The target is a MarR family transcriptional regulator from Oxalobacteraceae.

Target sequence: MKGKKRNEADGAAGAATKAAAPTEVGDAGGADALDIDALKMFRVLIRAAQRHSSWVERQCGVTGAQLWMMQELHEAPGLRVGELAERMAIHQTTASNLLDAIVRKGLADKVRDASDQRIVKVLLSKEGKAVIRRAPKPARGLLPEALLRMQPDDLKALTTGLHALLNAIELPEDSSAGLPLPFMM

Starting binder: SELNEADLTEEEQMILFIIEIVREILQILRRQLAAANGGKLTPEDEAWLRRHERRTDRHADRLRRSVARRR

Predicted complex (target, then binder):
Amino acid sequence: MKGKKRNEADGAAGAATKAAAPTEVGDAGGADALDIDALKMFRVLIRAAQRHSSWVERQCGVTGAQLWMMQELHEAPGLRVGELAERMAIHQTTASNLLDAIVRKGLADKVRDASDQRIVKVLLSKEGKAVIRRAPKPARGLLPEALLRMQPDDLKALTTGLHALLNAIELPEDSSAGLPLPFMM
Amino acid sequence: SELNEADLTEEEQMILFIIEIVREILQILRRQLAAANGGKLTPEDEAWLRRHERRTDRHADRLRRSVARRR
Repeated sequence: MKGKKRNEADGAAGAATKAAAPTEVGDAGGADALDIDALKMFRVLIRAAQRHSSWVERQCGVTGAQLWMMQELHEAPGLRVGELAERMAIHQTTASNLLDAIVRKGLADKVRDASDQRIVKVLLSKEGKAVIRRAPKPARGLLPEALLRMQPDDLKALTTGLHALLNAIELPEDSSAGLPLPFMM
Repeated sequence: SELNEADLTEEEQMILFIIEIVREILQILRRQLAAANGGKLTPEDEAWLRRHERRTDRHADRLRRSVARRR
């Protein structure tokens, strides 16, 4: 009388237990898995952008920010530093410092306007134009090139999706609701 | 940009990267849509682009304020 072995309905209990887990997605919901996958993907993209910035510096002798300013000047020659700051969405003192760096490298020139000498315009030098010509196009590598190949409707959909993502990311903007605004601003 | 990545957290770097991607997309869109319409944006495309440019600028401002408060 070996009633113990009779209780080893090996396939039944084990299989039923395994079968009961088919609803176990296990991922704590798809949203958490998507957040982790998106973070991994953005880390890959951020590291690619960092490698590109380092490569640009080695090949062209400019930082990524300096190359961006030079691209703005390539697209619209004769901008003033305030206009560069607006196009780049940076503070005017930051734009001034970037401009001074590329002028010091001989890549851009400050030129007074012939009709109004209070106006100082910025032009790429011959060497600055050569740097832009030999820099990878777009300066951001494969992703910017892929964006250029996308249809306008797909680019609009991507824009809308990225804004939704930015809206979903919590920033401490409402942290100022209960505290006085600090010296920032 | 003035937001140096060495001064940013990983989350802030991700936000800045997304903002920069959206800005690039909007620049590409502006050129493509103008080219498709004889070199000029339609009023509808102009309005769409301006709306999304303003939204992007608001995100950039929120990031700058967040970074400034942390420093």

Every structure and effect described here is a prediction, and none rests on measured binding.

## Variant 1

The binder mutations are Met14Trp, His52Ser and Arg69Ile. Met14 grazes target Ile46 and Ile169, His52 rests on target Thr159 and His163, and Arg69 brushes target Glu173 and Met184. Per the model, the set probably does not alter affinity, so the starting design remains the reference, the best so far. Trp14 settles on Ile46 and Ile69 on Glu173, while Ser52 hardly reaches its partners; gains and losses may cancel.

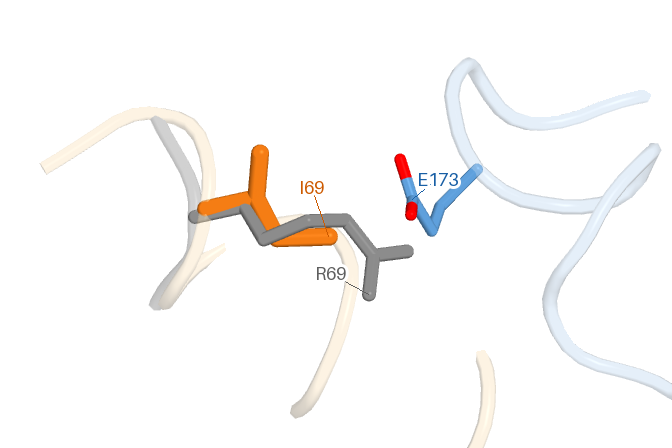
Arg69Ile beside target Glu173, with the old side chain gray, the new one orange and target residues blue. Here and below, any dashes link polar atoms that lie close in one sampled model; only those that persist from model to model count as bonds in the text.

## Variant 2

Glu2Leu, Met14Phe and Arg62Asn replace residues that only skim the target, at Thr94, Ile46/Ile169 and Leu171 respectively. If you make these mutations, predicted binding stays put, and the reference stands. Phe14 meets target Phe42, Ile46 and Ile169, and Asn62 hydrogen-bonds to target Glu170. However, the binder shifts and its Ile18 leaves target Leu165, perhaps offsetting those additions.

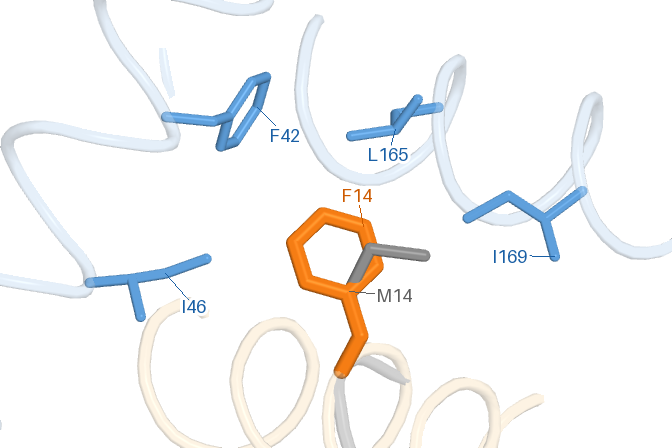
Met14Phe with target Phe42, Ile46, Leu165 and Ile169.

## Variant 3

Next come Glu5Gln, Phe17Ile and Leu63His. Phe17 lies against target Ile46, while Glu5 and Leu63 graze target Gln50 and Leu171. The change is neutral for predicted binding and is not kept. In a shifted pose, Ile17 holds Ile46 and adds Gln50, apparently an adequate substitute here. The other two new residues make no lasting contact.

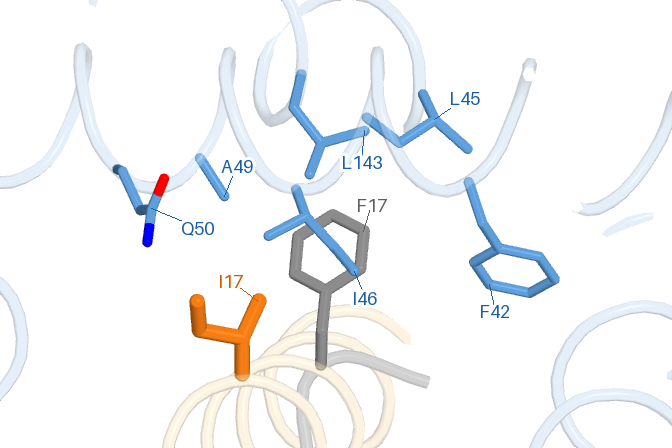
Phe17Ile among target residues including Ile46, Gln50 and Leu143.

## Variant 4

This variant carries Leu29Phe, Arg62Val and Arg65Lys. Leu29 nestles against target Pro152, Leu155 and Lys156, Arg62 brushes target Leu171, and Arg65 has no steady partner. Per the model, the trio probably lowers affinity sharply, and it is dropped. No reliable complex emerges to inspect. An oversized ring at 29 is a plausible cause, since leucine makes the most substantial contacts of the three.

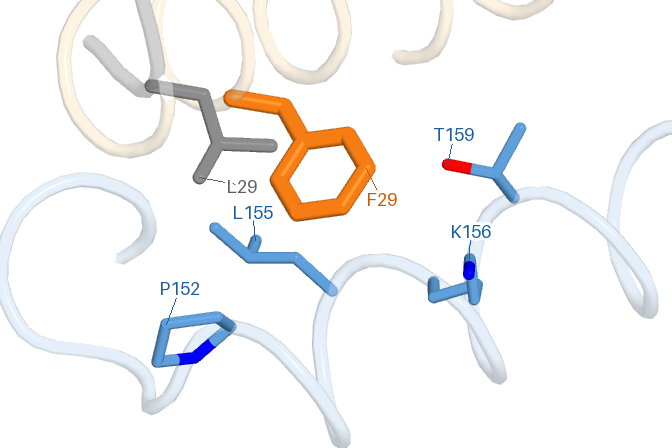
Leu29Phe with target Pro152, Leu155, Lys156 and Thr159.

## Variant 5

Here the mutations are Leu33Met, His52Leu and Thr56Val. Leu33 skims target Pro152 and Lys156, His52 lies on target Thr159 and His163, and Thr56 hydrogen-bonds to that same His163. If you make all three, predicted binding goes far down, so the reference stays. The binder cannot be placed with confidence. Valine lacks threonine's hydroxyl, and His52Ser was tolerated earlier, so I suspect the missing hydrogen bond.

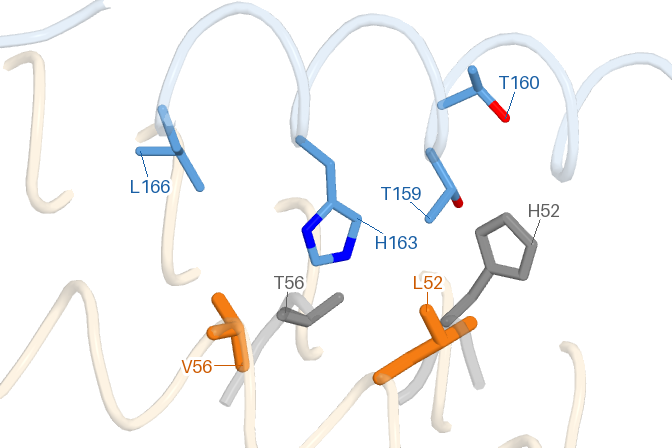
His52Leu and Thr56Val near target Thr159, Thr160, His163 and Leu166.

## Variant 6

Arg23Met and Leu26Tyr alter light contacts with target Ala89 and Thr159, and Arg65Ile alters a residue with no steady partner. The change is computed to be neutral for binding and is set aside. Tyr26 leans on Thr159 and hydrogen-bonds to target His163, but the pose moves and binder Val22 loses His163, possibly an even trade.

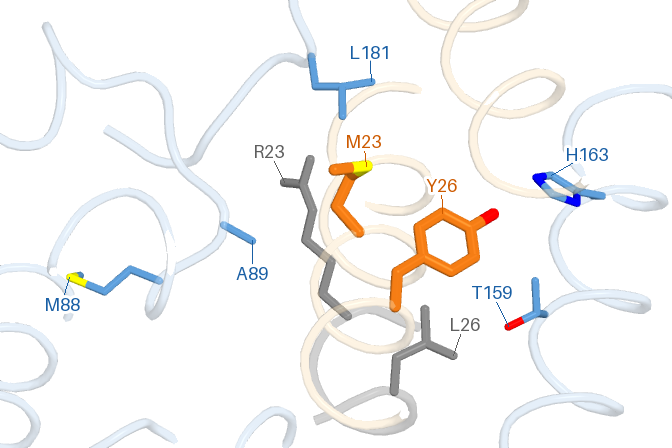
Arg23Met and Leu26Tyr near target Met88, Ala89, Thr159 and His163.

## Variant 7

The mutations are Met14Ala, Ile21Tyr and Glu24Leu, all in the binder's first helix. Met14 grazes target Ile46 and Ile169, Ile21 touches target Leu143, and Glu24 lies on target Pro144 and Leu147. Per the model, they probably boost affinity, and this becomes the reference. Tyr21 spans Leu143, Pro144 and Leu147, while Leu24 extends its reach to target Trp68 and Ala89. Covering this greasy patch without burying a carboxylate likely helps, though no mutation is isolated.

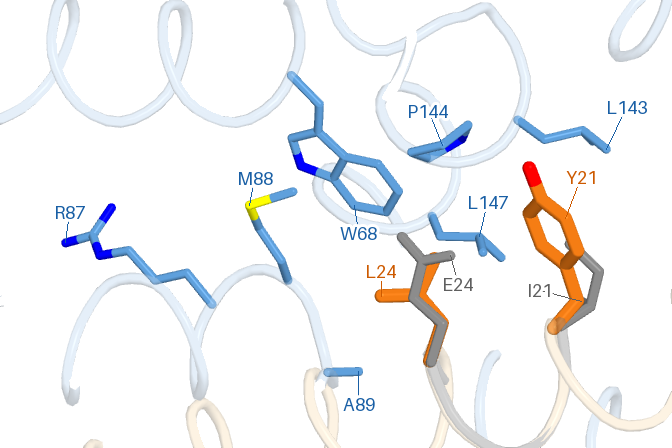
Glu24Leu and Ile21Tyr with target residues including Trp68, Ala89, Leu143, Pro144 and Leu147.

## Variant 8

Leu16Tyr, Leu24Gln and Arg55Leu follow. Leu16 has no steady contact, Leu24 covers the target's Trp68 patch, and Arg55 rests on target His163. If you make these mutations, predicted binding goes down, and variant 7 remains the reference. Leu55 retains His163, but Gln24 gives up target Pro144 and Leu147, and binder Tyr21 also loses Leu147. A polar amide seems ill suited to this nonpolar surface.

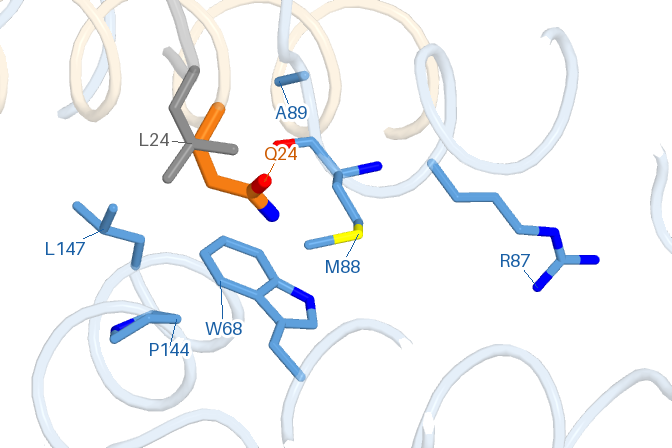
Leu24Gln with target residues including Trp68, Ala89, Pro144 and Leu147.

## Variant 9

This variant combines Ala14Asp, Ile25Val and Ile28Thr. Ala14 skims target Ile46, Ile25 sits among target Leu147, Leu155 and Leu158, and Ile28 touches target Leu147 and Leu148. The change helps predicted binding and becomes the new reference. Asp14 forms salt bridges with target Arg43 and Arg47. Val25 retains its leucine neighbors, Thr28 keeps only Leu147, and binder Tyr21 gains target Leu162 and a hydrogen bond to the Leu143 backbone. Charge pairing and closer seating by smaller side chains could both contribute.

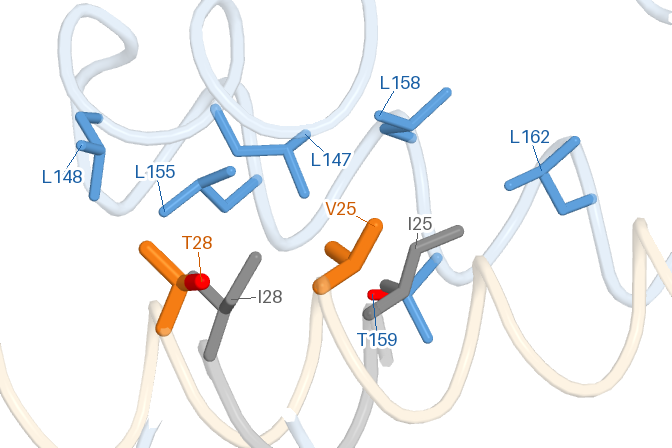
Ile25Val and Ile28Thr with target residues including Leu147, Leu148, Leu155 and Leu158.

## Variant 10

Now come Phe17Ile, Ile19Leu and Leu63Lys. Phe17 contacts target Ile46 and Leu143, Ile19 contacts target Leu166, and Leu63 brushes target Leu171. Per the model, affinity probably falls steeply, so variant 9 stays the reference. Ile17 misses Leu143, the pose shifts, and binder Tyr21 and Arg62 lose their hydrogen bonds to the target backbone. Phe17Ile was tolerated in variant 3, so either its companions matter or the ring counts for more in this background.

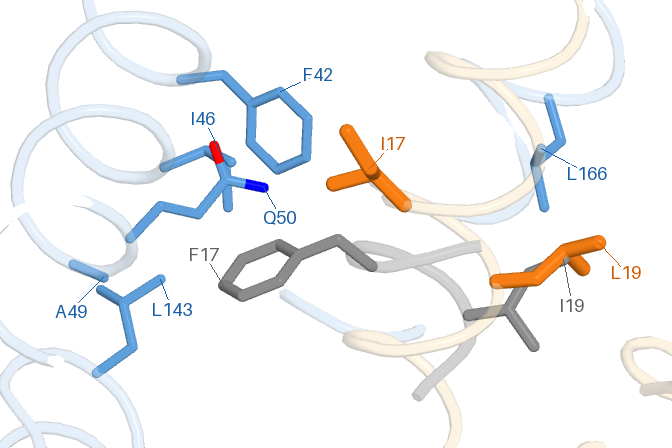
Phe17Ile and Ile19Leu near target residues including Ile46, Leu143 and Leu166.

## Variant 11

The mutations are Tyr21Lys, Leu24Pro and Arg69Leu. Tyr21 binds around target Leu143, Leu24 covers the target's Trp68 patch, and Arg69 now pairs with target Glu173. If you make these three, predicted binding drops heavily, and they are discarded. Lys21 finds no steady partner, Pro24 keeps only target Ala89, and Leu69 cannot form the salt bridge. Stripping the hydrophobic center probably dominates, and proline may also distort the helix.

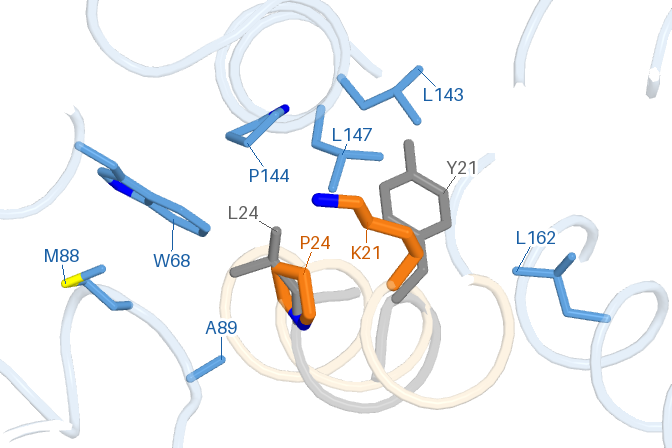
Leu24Pro and Tyr21Lys with target residues including Trp68, Ala89, Leu143 and Leu147.

## Variant 12

This one carries Ile18Val, Tyr21Phe and Ala60Arg. Ile18 touches target Leu162 and Leu166, Tyr21 hydrogen-bonds to the target's Leu143 backbone, and Ala60 has no steady partner. The change hurts predicted binding and is not kept. Phe21 preserves the ring's packing but lacks the hydrogen bond, while Val18 trades Leu162 for target Phe42. The hydroxyl may matter, though binder Arg69 also loses its salt bridge.

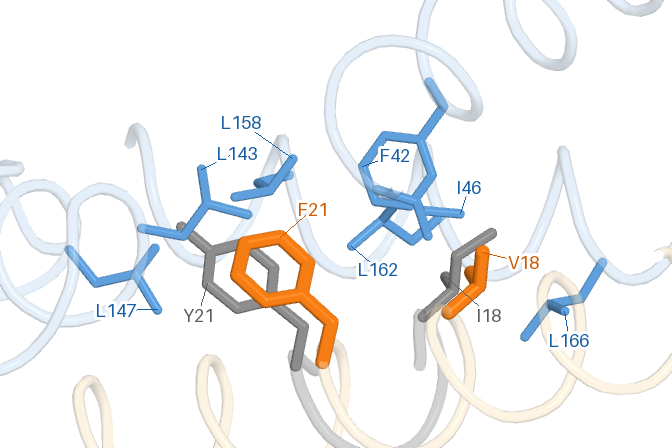
Tyr21Phe and Ile18Val with target residues including Phe42, Leu143, Leu162 and Leu166.

## Variant 13

Next are Glu10Arg, Arg31Lys and Arg58Leu. Glu10 pairs with target Arg47, Arg31 lies against the like-charged target Arg87, and Arg58 has no steady contact. Per the model, the set probably lowers affinity, leaving the reference in place. Arg10 and Lys31 disengage, while Leu58 picks up target Pro182 and Met185. That contact with the target's tail seemingly cannot repay the charge reversal at 10.

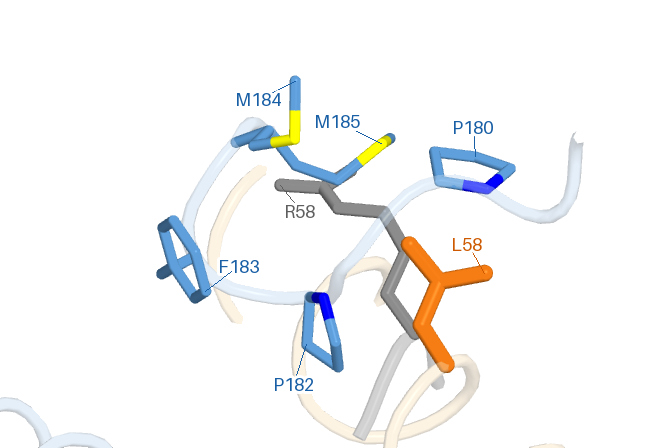
Arg58Leu beside target Pro180 through Met185.

## Variant 14

The mutations are Leu24Arg, Arg58Asn and His59Gln. Leu24 touches target Trp68, Met88, Ala89, Pro144 and Leu147, Arg58 is unengaged, and His59 rests on target Leu166 and Asn167. If you make this set, predicted binding goes far down, and the reference holds. Gln59 stays on Leu166 and hydrogen-bonds to Asn167, but Arg24 retains only Trp68 and Pro144. A charge in this hydrophobic patch is the likeliest cause.

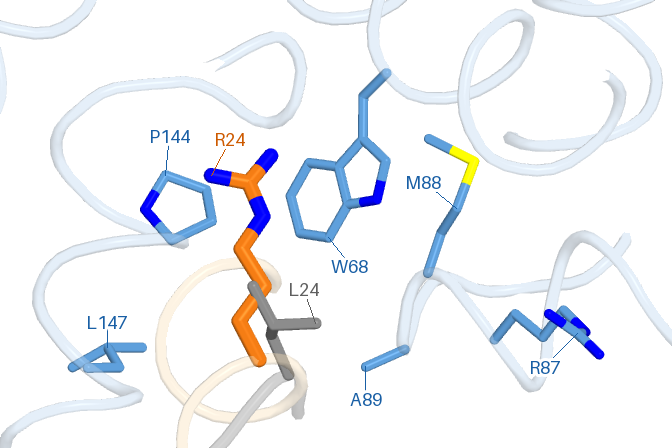
Leu24Arg with target residues including Trp68, Arg87, Met88, Pro144 and Leu147.

## Variant 15

This variant has Ile15His, Leu29Glu and Leu63Thr. Ile15 contacts target Ile169, Leu29 contacts target Pro152, Leu155 and Lys156, and Leu63 grazes target Leu171. The change badly hurts predicted binding and is dropped. No trustworthy pose results. Together with variant 4, this hints that position 29 needs both leucine's size and its hydrophobicity, though His15 could share the blame.

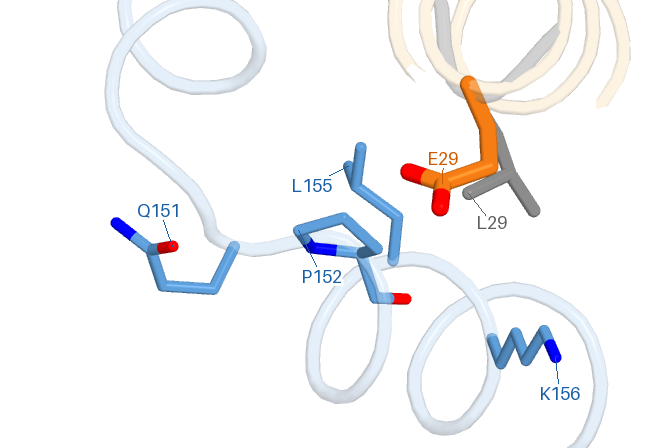
Leu29Glu, overlaid on the earlier pose, with target Gln151, Pro152, Leu155 and Lys156.

## Variant 16

Thr28Asn, Ser66Thr and Arg69Met alter contacts with target Leu147, Leu171 and Glu173 respectively. Per the model, they probably lower affinity, so the reference is unchanged. Asn28 keeps Leu147 and Thr66 adds target Pro172, but Met69 touches Glu173 without pairing charges. Losing that salt bridge may cost something here, although Arg69Ile was tolerated in variant 1, before the bridge had formed.

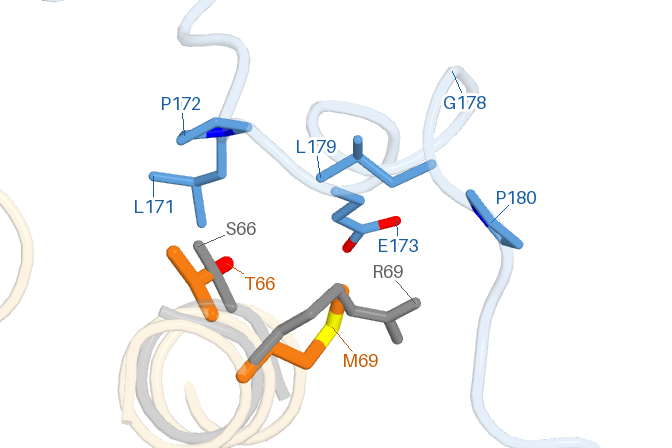
Ser66Thr and Arg69Met near target residues including Leu171, Pro172 and Glu173.

## Variant 17

The mutations are Glu10Lys, Tyr21Leu and Arg55Val. Glu10 pairs with target Arg47, Tyr21 contacts target Leu143, Leu147 and Leu162, and Arg55 rests on target His163. If you make them, predicted binding goes down, and they are not kept. Val55 retains His163, but Lys10 loses the salt bridge, and Leu21 reaches only target Phe42 and Leu162, with no hydrogen bond. Either loss could explain the decline.

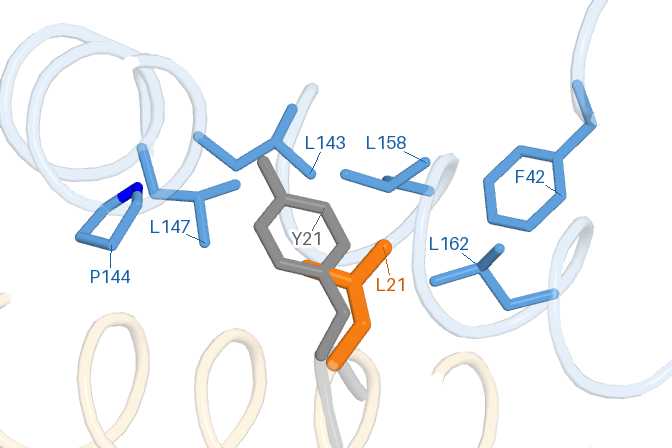
Tyr21Leu with target residues including Phe42, Leu143, Leu147 and Leu162.

## The best design

Variant 9 is the best overall and is predicted to bind far better than the start. It carries Met14Asp (by way of alanine), Ile21Tyr, Glu24Leu, Ile25Val and Ile28Thr.

Final binder: SELNEADLTEEEQDILFIIEYVRLVLQTLRRQLAAANGGKLTPEDEAWLRRHERRTDRHADRLRRSVARRR

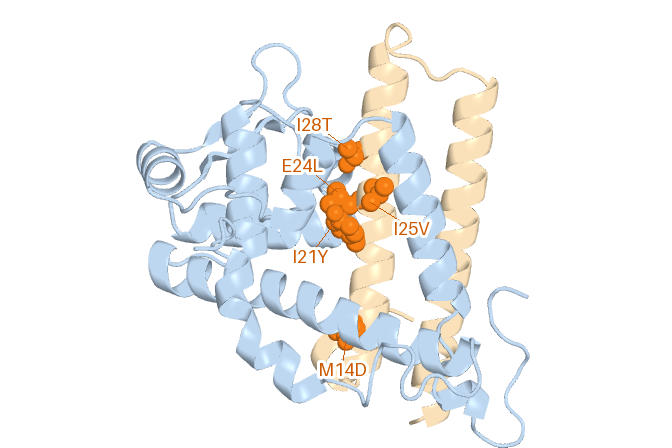
The final complex, with the target pale blue, the binder pale orange and side chains that differ from the start as orange spheres.

## What this target wants

The predictions favor a hydrophobic first helix laid across the target's leucine-rich surface. Binder position 21 suits tyrosine, whose ring covers target Leu143, Leu147 and Leu162 while it hydrogen-bonds to the backbone. Position 24 suits leucine, against target Trp68, Met88 and Pro144. Binder Phe17, Ile18, Val25 and Leu29 complete this face, with a small threonine accepted at 28.

Around that core, the predictions favor acids at binder positions 10 and 14, facing the target's Arg43/Arg47 pair. On the second helix, they favor keeping Thr56 for its hydrogen bond to target His163, and perhaps Arg69 opposite target Glu173.

They disfavor polar residues or proline at 24, replacing Tyr21, a ring or an acid at 29, and positive charge at 10. Because the mutations always came in groups, each of these preferences is an inference.